# A nanobody against a VOC family protein

The target, a VOC family protein from Actinomycetota: MTQTATPNPVTWFEIHSADPDRTKAFYGSVFGWTFDDSMPGYSMIDLGDGAPIGGGIAHNDNQYPNDAVFLVQVPDVAAALAAVTEHGGSVVAEQQQTPIGLTFGYAANPDGSVFGVWCPPAE

The starting nanobody (VHH): QVQLVETGGGLVQAGGSLRLSCAASGNISSFMNVGWYRQAPGKQRELVAAILLQKVLYYADSVQGRFTISRDNAKNAVYLQMNSLTPEDTAVYFCNAEGFPSLPSGEFYDYWGQGTQVTVSS

Predicted structure:
Amino acid sequence: MTQTATPNPVTWFEIHSADPDRTKAFYGSVFGWTFDDSMPGYSMIDLGDGAPIGGGIAHNDNQYPNDAVFLVQVPDVAAALAAVTEHGGSVVAEQQQTPIGLTFGYAANPDGSVFGVWCPPAE
Amino acid sequence: QVQLVETGGGLVQAGGSLRLSCAASGNISSFMNVGWYRQAPGKQRELVAAILLQKVLYYADSVQGRFTISRDNAKNAVYLQMNSLTPEDTAVYFCNAEGFPSLPSGEFYDYWGQGTQVTVSS
Repeated sequence: MTQTATPNPVTWFEIHSADPDRTKAFYGSVFGWTFDDSMPGYSMIDLGDGAPIGGGIAHNDNQYPNDAVFLVQVPDVAAALAAVTEHGGSVVAEQQQTPIGLTFGYAANPDGSVFGVWCPPAE
Repeated sequence: QVQLVETGGGLVQAGGSLRLSCAASGNISSFMNVGWYRQAPGKQRELVAAILLQKVLYYADSVQGRFTISRDNAKNAVYLQMNSLTPEDTAVYFCNAEGFPSLPSGEFYDYWGQGTQVTVSS
């Protein structure tokens, strides 16, 4: 077994909400966050250029929990989801790919806590 | 919507440098991923460089170490600095921006510029 010297980093966070307008108002009031709503169902959070990671607020369509999740950058989403299952977690949302070629998926640890994984485009 | 306009292309000798700019009509910080593609004659369009999830830099192997992508939110622009150019870098270069859909529904959105020609002479 070969181990990397560097752990897979958290590089994004995401808030899933049944009521994004109320959620944005809350975080705007508490932390001074501002938002961009150009994309339907997804608000980008403006944390400033110096912030270490970015994040967004996604409408959950009242079908999924209200939660706040991190996304881990991995070299291969399919392999990561398989490893999650092998170690007692579960797949929450199957792998998808964006037009730029970024892949992503969502999983839960053995306690049911949801997180995401993503991978840059392949060559 | 959003319009992307590339500038900075042109003719340059091998070993030279060019800086491409992509100006957006909408707020560029509203896009999760931005990138530069290129298409050489008779080839498929390929991703050259991107800023993924607003922060994570991606480069194709063929340009790693020679090209640098950056953004300037105050100027609402994305740049591609291209150094040590070779004739193999000759292509039309396109700016692209995209967003993520919500889980697990929603639509991916992306926008493309019209492209700018880069020609590298030997």

Residues are numbered sequentially along each chain, not by an antibody scheme. Every structure and outcome here was computed, so each verdict reflects a prediction and not an assay.

The site combined strands and loops of the target. The binder's CDR1 lay near target Asp36, Tyr42 and Met44. CDR2 covered a hydrophobic patch around target Trp12, Leu102 and Trp118 and reached the loop containing Asp49, while CDR3 met the stretch from Thr98 to Ile100. Each trial was made on the template, meaning the best design so far, and compared with it.

## CDR1 and the hydrophobic patch

Trial 1. Ser30→Thr/Leu52→Lys is worth a look, because it greatly impaired predicted binding. Binder Ser30 had rested against target Asp36, and binder Leu52 against target Ile100, Leu102, Trp118 and Pro120. The variant could not be placed reliably on the target. Burying a charged lysine among nonpolar residues is the likelier cause, although the mutations were not tested separately.

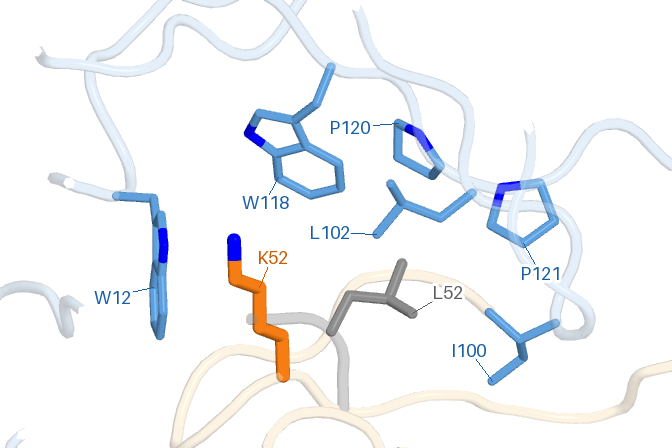
Leu52→Lys laid onto the template's pose near target Ile100, Leu102, Trp118 and Pro120, with the old side chain gray, the new one orange and target residues blue. Each close-up shows one of several predicted models, with close polar atoms joined by dashes; the text counts only contacts that most of the models share.

## The base of CDR3

Trial 2. Seemingly, the Glu98→Gln variant's predicted affinity was far lower than the template's. Binder Glu98 had hydrogen-bonded to target Thr98 and the backbone of Ile100, and lay against Pro99 and Ile100. Glutamine kept only the packing on Ile100, and a new contact between binder Phe31 and target Met39 did not compensate. Since the two side chains are nearly the same size, the carboxylate's ability to accept hydrogen bonds probably mattered.

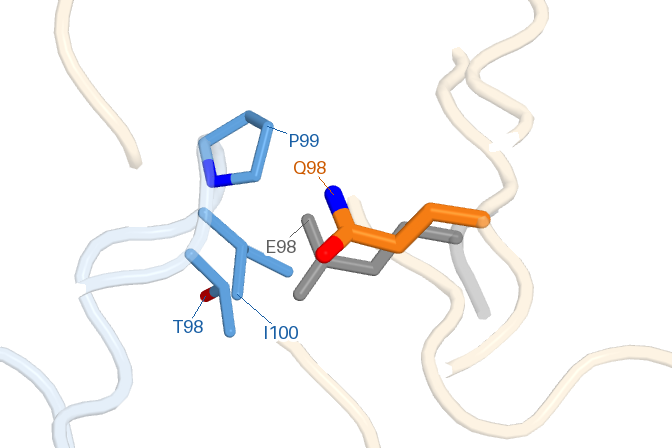
Glu98→Gln beside target Thr98, Pro99 and Ile100.

Trial 3. The Glu98→Met variant was assessed against the template, and its predicted binding was judged much worse. No dependable complex emerged. Methionine is long and flexible, but is a poor substitute for glutamate as a hydrogen-bond partner for target Thr98 and the Ile100 backbone.

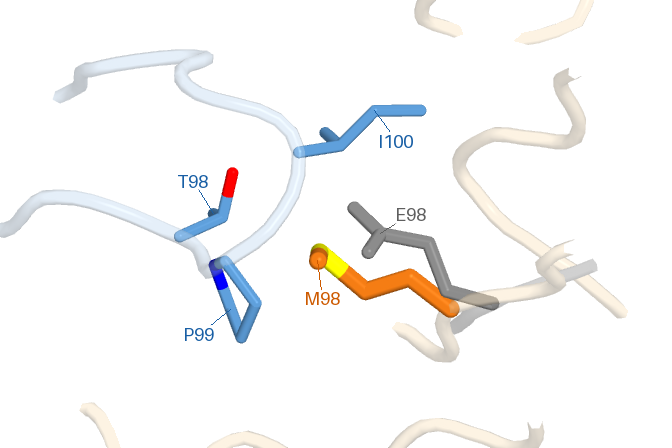
Glu98→Met with target Thr98, Pro99 and Ile100.

Trial 4. Let's talk about Glu98→Ile. It badly hurt modelled binding, and the binder's position became uncertain. A hydrophobic residue might seem suited to target Pro99 and Ile100, but it would presumably leave the nearby hydroxyl and backbone NH without a partner.

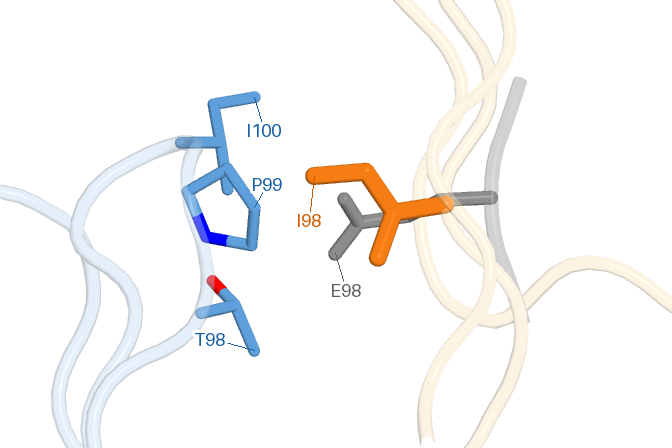
Glu98→Ile near target Thr98, Pro99 and Ile100.

## The Asp36 and Asp49 loops

Trial 5. Of the template and the Lys55→Arg variant, the better predicted binder was the variant. In CDR2, Lys55 had hydrogen-bonded to the backbone of target Asp49 and Ala51. Arginine bonded to the backbone of Gly48 and Ala51 instead, and still leaned on Ile53. Elsewhere, binder Arg71 gained a salt bridge to target Asp49, and binder Leu103 settled against target Ala58. The broad guanidinium group may suit this loop's carbonyls better than lysine's amine does. The variant became the template.

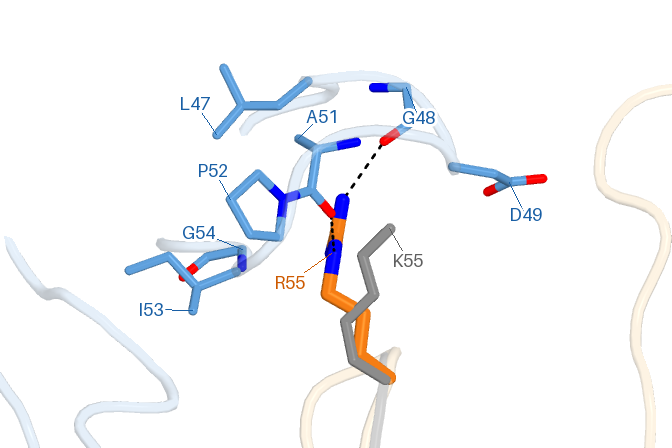
Lys55→Arg at the target loop containing Gly48, Asp49, Ala51 and Ile53.

Trial 6. Here's the takeaway for Ser30→Lys: predicted binding deteriorated. In the current template, binder Ser30 touched target Asp36 and hydrogen-bonded to Ser38. Lysine touched both but lost the hydrogen bond, and formed no salt bridge with Asp36. Binder Phe100 gained contact with target Leu102, but the Arg71 salt bridge, the Leu103 contact and a backbone hydrogen bond from binder Asp61 to target Glu123 disappeared. A short polar side chain appears to fit here better.

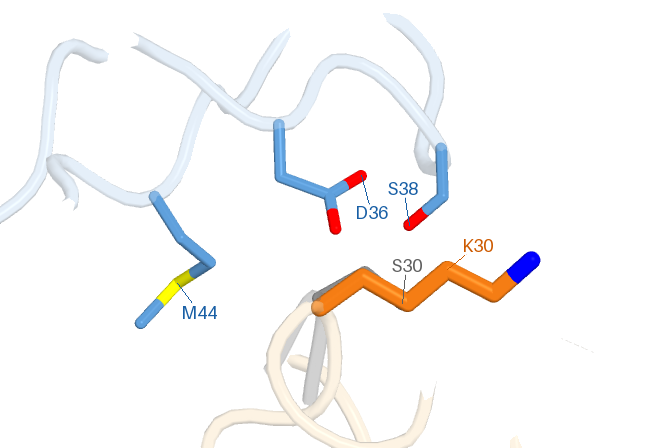
Ser30→Lys near target Asp36, Ser38 and Met44.

Trial 7. Arg55→Asp/Ser102→Gly deserves a look, because it severely impaired computed binding. Aspartate made no lasting contact with the loop that Arg55 had held. Position 102, in CDR3, only grazed the target before and after. Binder Leu52 and Pro104 picked up target Pro121 and Asn60, respectively, but binder Val56 left target Thr11, and the Arg71 and Leu103 contacts were lost. Aspartate cannot donate hydrogen bonds to carbonyls and may be repelled by target Asp49, though glycine's added flexibility could also have contributed.

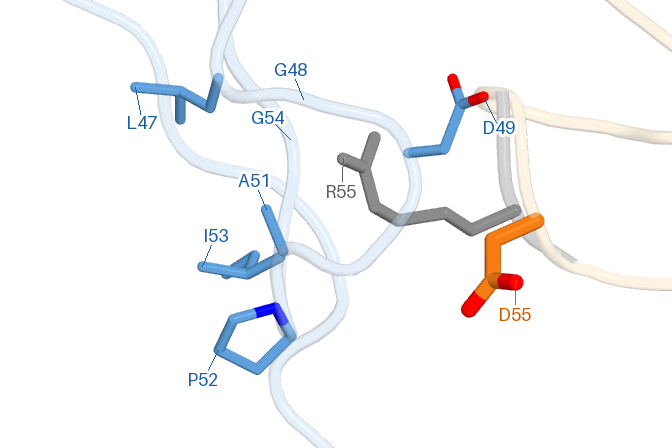
Arg55→Asp beside target Gly48, Asp49, Ala51 and Ile53.

## Around target Ile100 and Ala58

Trial 8. The Asn33→Val variant's affinity was, seemingly, far below the template's in the prediction. Binder Asn33, in CDR1, had packed against target Ile100, and with valine no convincing pose was found. That contact alone does not explain the result, since valine ought to suit a nonpolar neighbor. Asparagine's shape or polar amide may help organize the binder's loops.

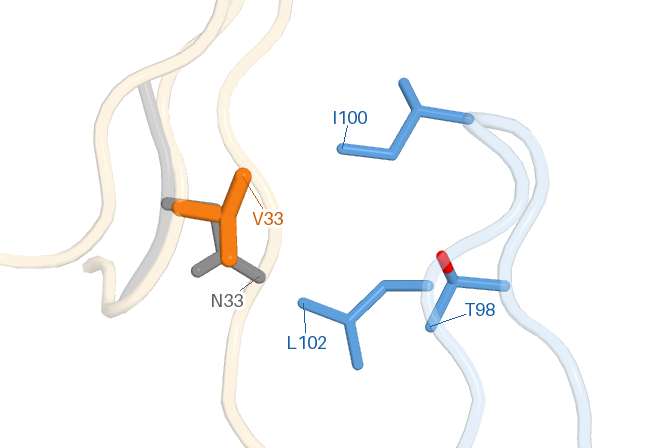
Asn33→Val near target Thr98, Ile100 and Leu102.

Trial 9. The Ala50→Asn/Leu103→Asp variant was weighed against the template, and its modelled binding was judged far worse. Binder Ala50, in CDR2, had only brushed target Ile100, while Leu103, in CDR3, had packed on target Ala58. The variant had no trustworthy placement. Asparagine may have crowded Ile100, or aspartate may have spoiled a nonpolar contact, and this trial could not distinguish the two.

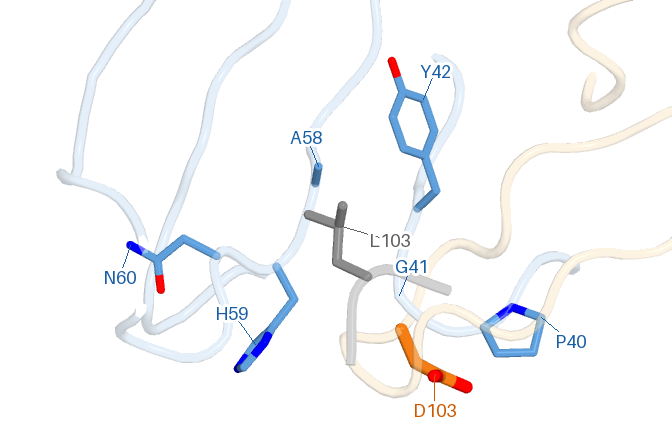
Leu103→Asp laid onto the template's pose near target Tyr42, Ala58 and His59.

## Target Met39 and the Thr98 stretch

Trial 10. Let's talk about Phe31→Leu. It hurt predicted binding. In the template, this CDR1 phenylalanine lay against target Met39, whereas leucine had no consistent contact with the target. The smaller side chain probably lacked the reach or flat surface of the ring.

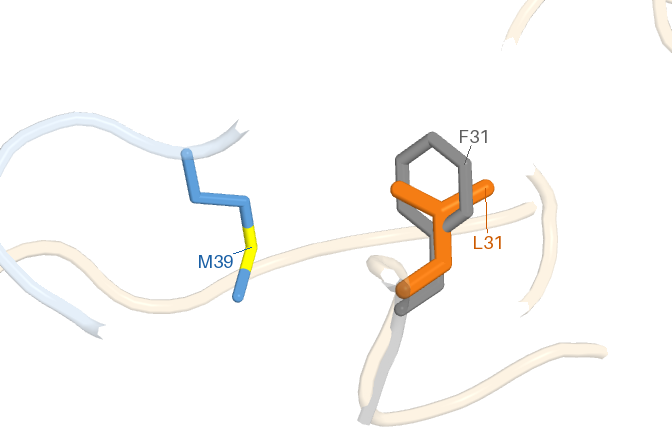
Phe31→Leu near target Met39.

Trial 11. Between the template and the Glu98→Val variant, the better predicted binder was the template, by a wide margin. The variant's pose was unresolved. Valine is short and nonpolar, so it could not reproduce the hydrogen bonds to target Thr98 and Ile100. Together with glutamine, methionine and isoleucine, it suggested that this position needs glutamate's particular combination of reach and acceptor chemistry.

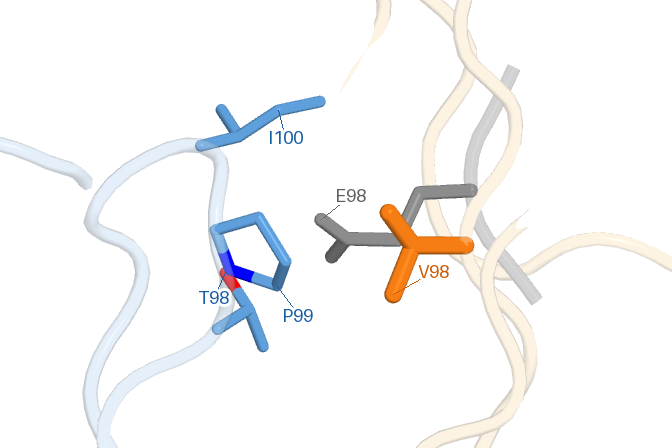
Glu98→Val beside target Thr98, Pro99 and Ile100.

## Target Tyr42 and the rim of the site

Trial 12. Here's the takeaway for Phe100→Ile: computed binding deteriorated. Binder Phe100, in CDR3, had packed against target Tyr42, but isoleucine only skimmed Tyr42 and Met39. Binder Arg71 and Asn73 both lost their bonds to target Asp49, and Leu103 lost Ala58. Isoleucine's branching close to the backbone may have fitted poorly and shifted the binder.

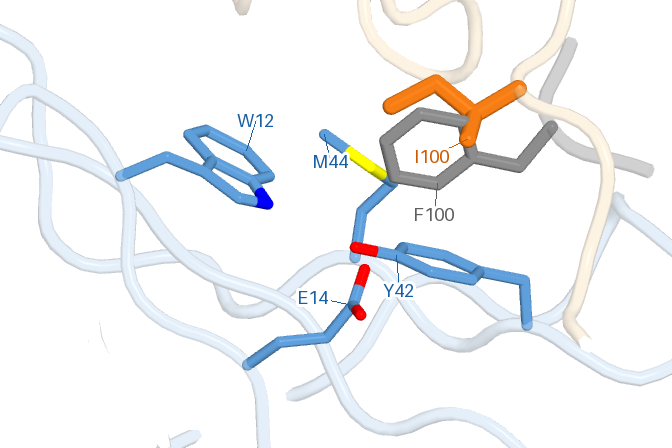
Phe100→Ile near target Trp12, Tyr42 and Met44.

Trial 13. Tyr58→Phe/Phe100→Ala is worth a look, because it improved predicted binding. At the edge of CDR2, Phe58 kept the packing on target Pro121 but gave up tyrosine's hydrogen bond to Glu123. Ala100 still touched target Tyr42, and its backbone hydrogen-bonded to target Ser38. Binder Ser29 gained a hydrogen bond to target Asp36 and Leu52 reached Pro121, while binder Gln54 left target Met44.

Neither mutation can be credited alone. Still, position 100 evidently did not require a ring in this setting, and alanine may have let the backbone approach in a way isoleucine did not. Both mutations joined Arg55 in the template.

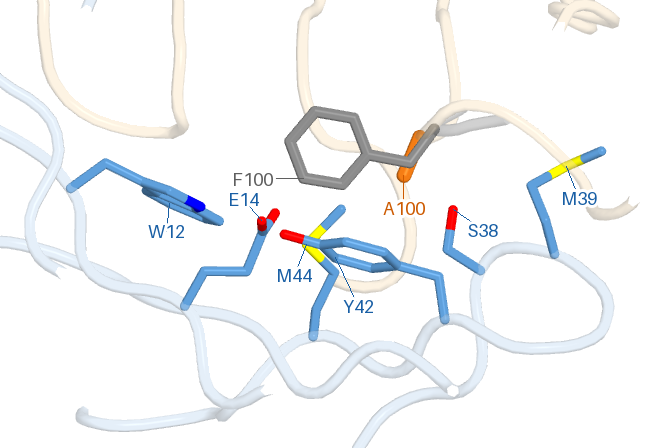
Phe100→Ala among target Ser38, Met39, Tyr42 and Met44.

## CDR1 and CDR3 at the center of the site

Trial 14. Seemingly, the Asn33→Arg variant had much lower predicted affinity than the template. Where asparagine had sat against target Ile100, arginine yielded no credible complex. Its length and charge may be hard to accommodate there. Since small, nonpolar valine also fared badly, a specific need for asparagine's shape or polarity would fit both results.

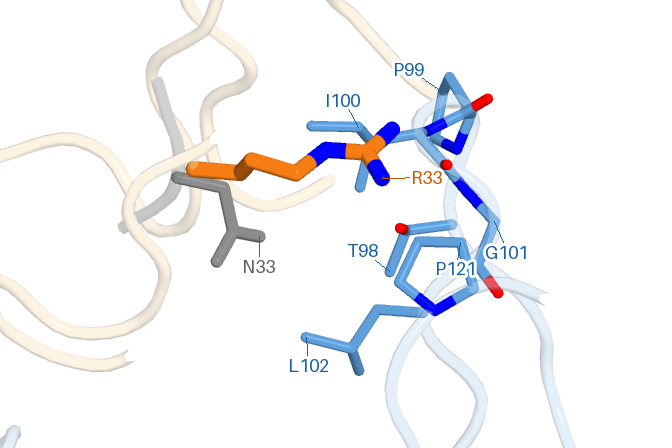
Asn33→Arg laid onto the template's pose near target Thr98, Ile100 and Leu102.

Trial 15. The Pro101→Ile variant was compared with the template, and its predicted binding was judged better. Binder Pro101 had packed on target Phe104, whereas isoleucine only brushed target Met39, Gly41 and Tyr42, so its own contacts hardly explain the gain. Elsewhere, binder Ser102 gained a hydrogen bond to target Asp61, binder Gln54 regained target Met44, and binder Phe58 met target Glu123, although binder Met32 lost target Trp12. Removing proline's backbone constraint may have let CDR3 settle differently. The mutation was kept.

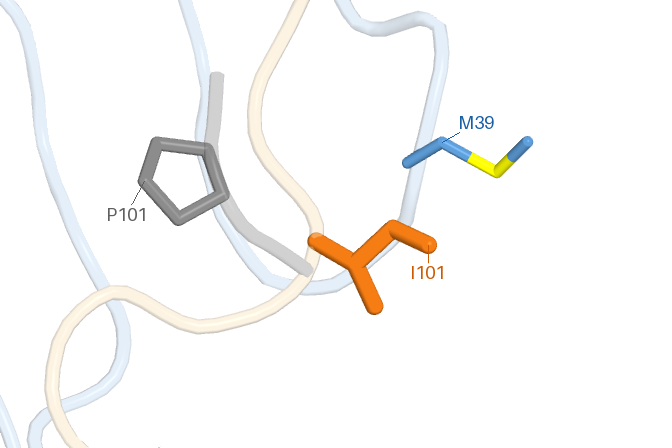
Pro101→Ile near target Met39, with the old binder laid onto the new pose.

## The interface as a whole

The best design carried Lys55→Arg/Tyr58→Phe/Phe100→Ala/Pro101→Ile. It was predicted to bind far better than the starting nanobody, with a confidently modelled interface.

Its sequence: QVQLVETGGGLVQAGGSLRLSCAASGNISSFMNVGWYRQAPGKQRELVAAILLQRVLFYADSVQGRFTISRDNAKNAVYLQMNSLTPEDTAVYFCNAEGAISLPSGEFYDYWGQGTQVTVSS

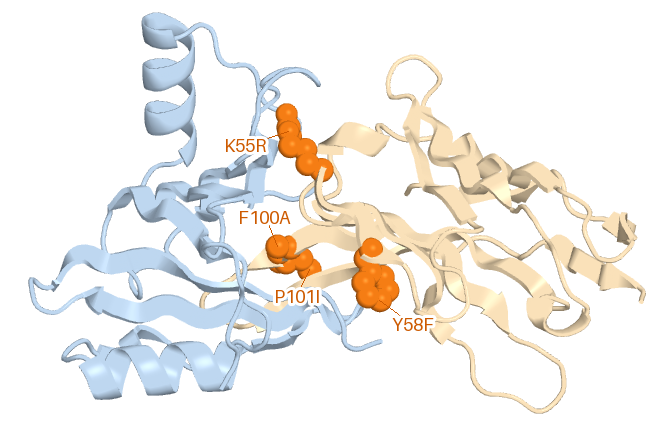
The final complex, with the target pale blue, the binder pale orange and side chains that differ from the start shown as orange spheres.

The predictions favor a binder that grips the target's Thr98 to Ile100 stretch with Glu98 and keeps Asn33 beside Ile100. They favor arginine at position 55, donating hydrogen bonds to the backbone of target Gly48 and Ala51. Nonpolar binder residues cover the hydrophobic surfaces: Leu52 and Leu53 around target Trp118, Phe58 on Pro121, and Leu103 on Tyr42, Ala58 and Phe104, though none was tested alone.

In CDR1, the predictions prefer serine to lysine at position 30 and phenylalanine to leucine at 31. In CDR3, they favor alanine at 100, at least alongside Phe58, followed by isoleucine instead of proline. They argue against replacing Glu98 or Asn33 and against isoleucine at 100. More tentatively, because these came in paired mutations, they also argue against an acid at 55 or a charge at 52 or 103.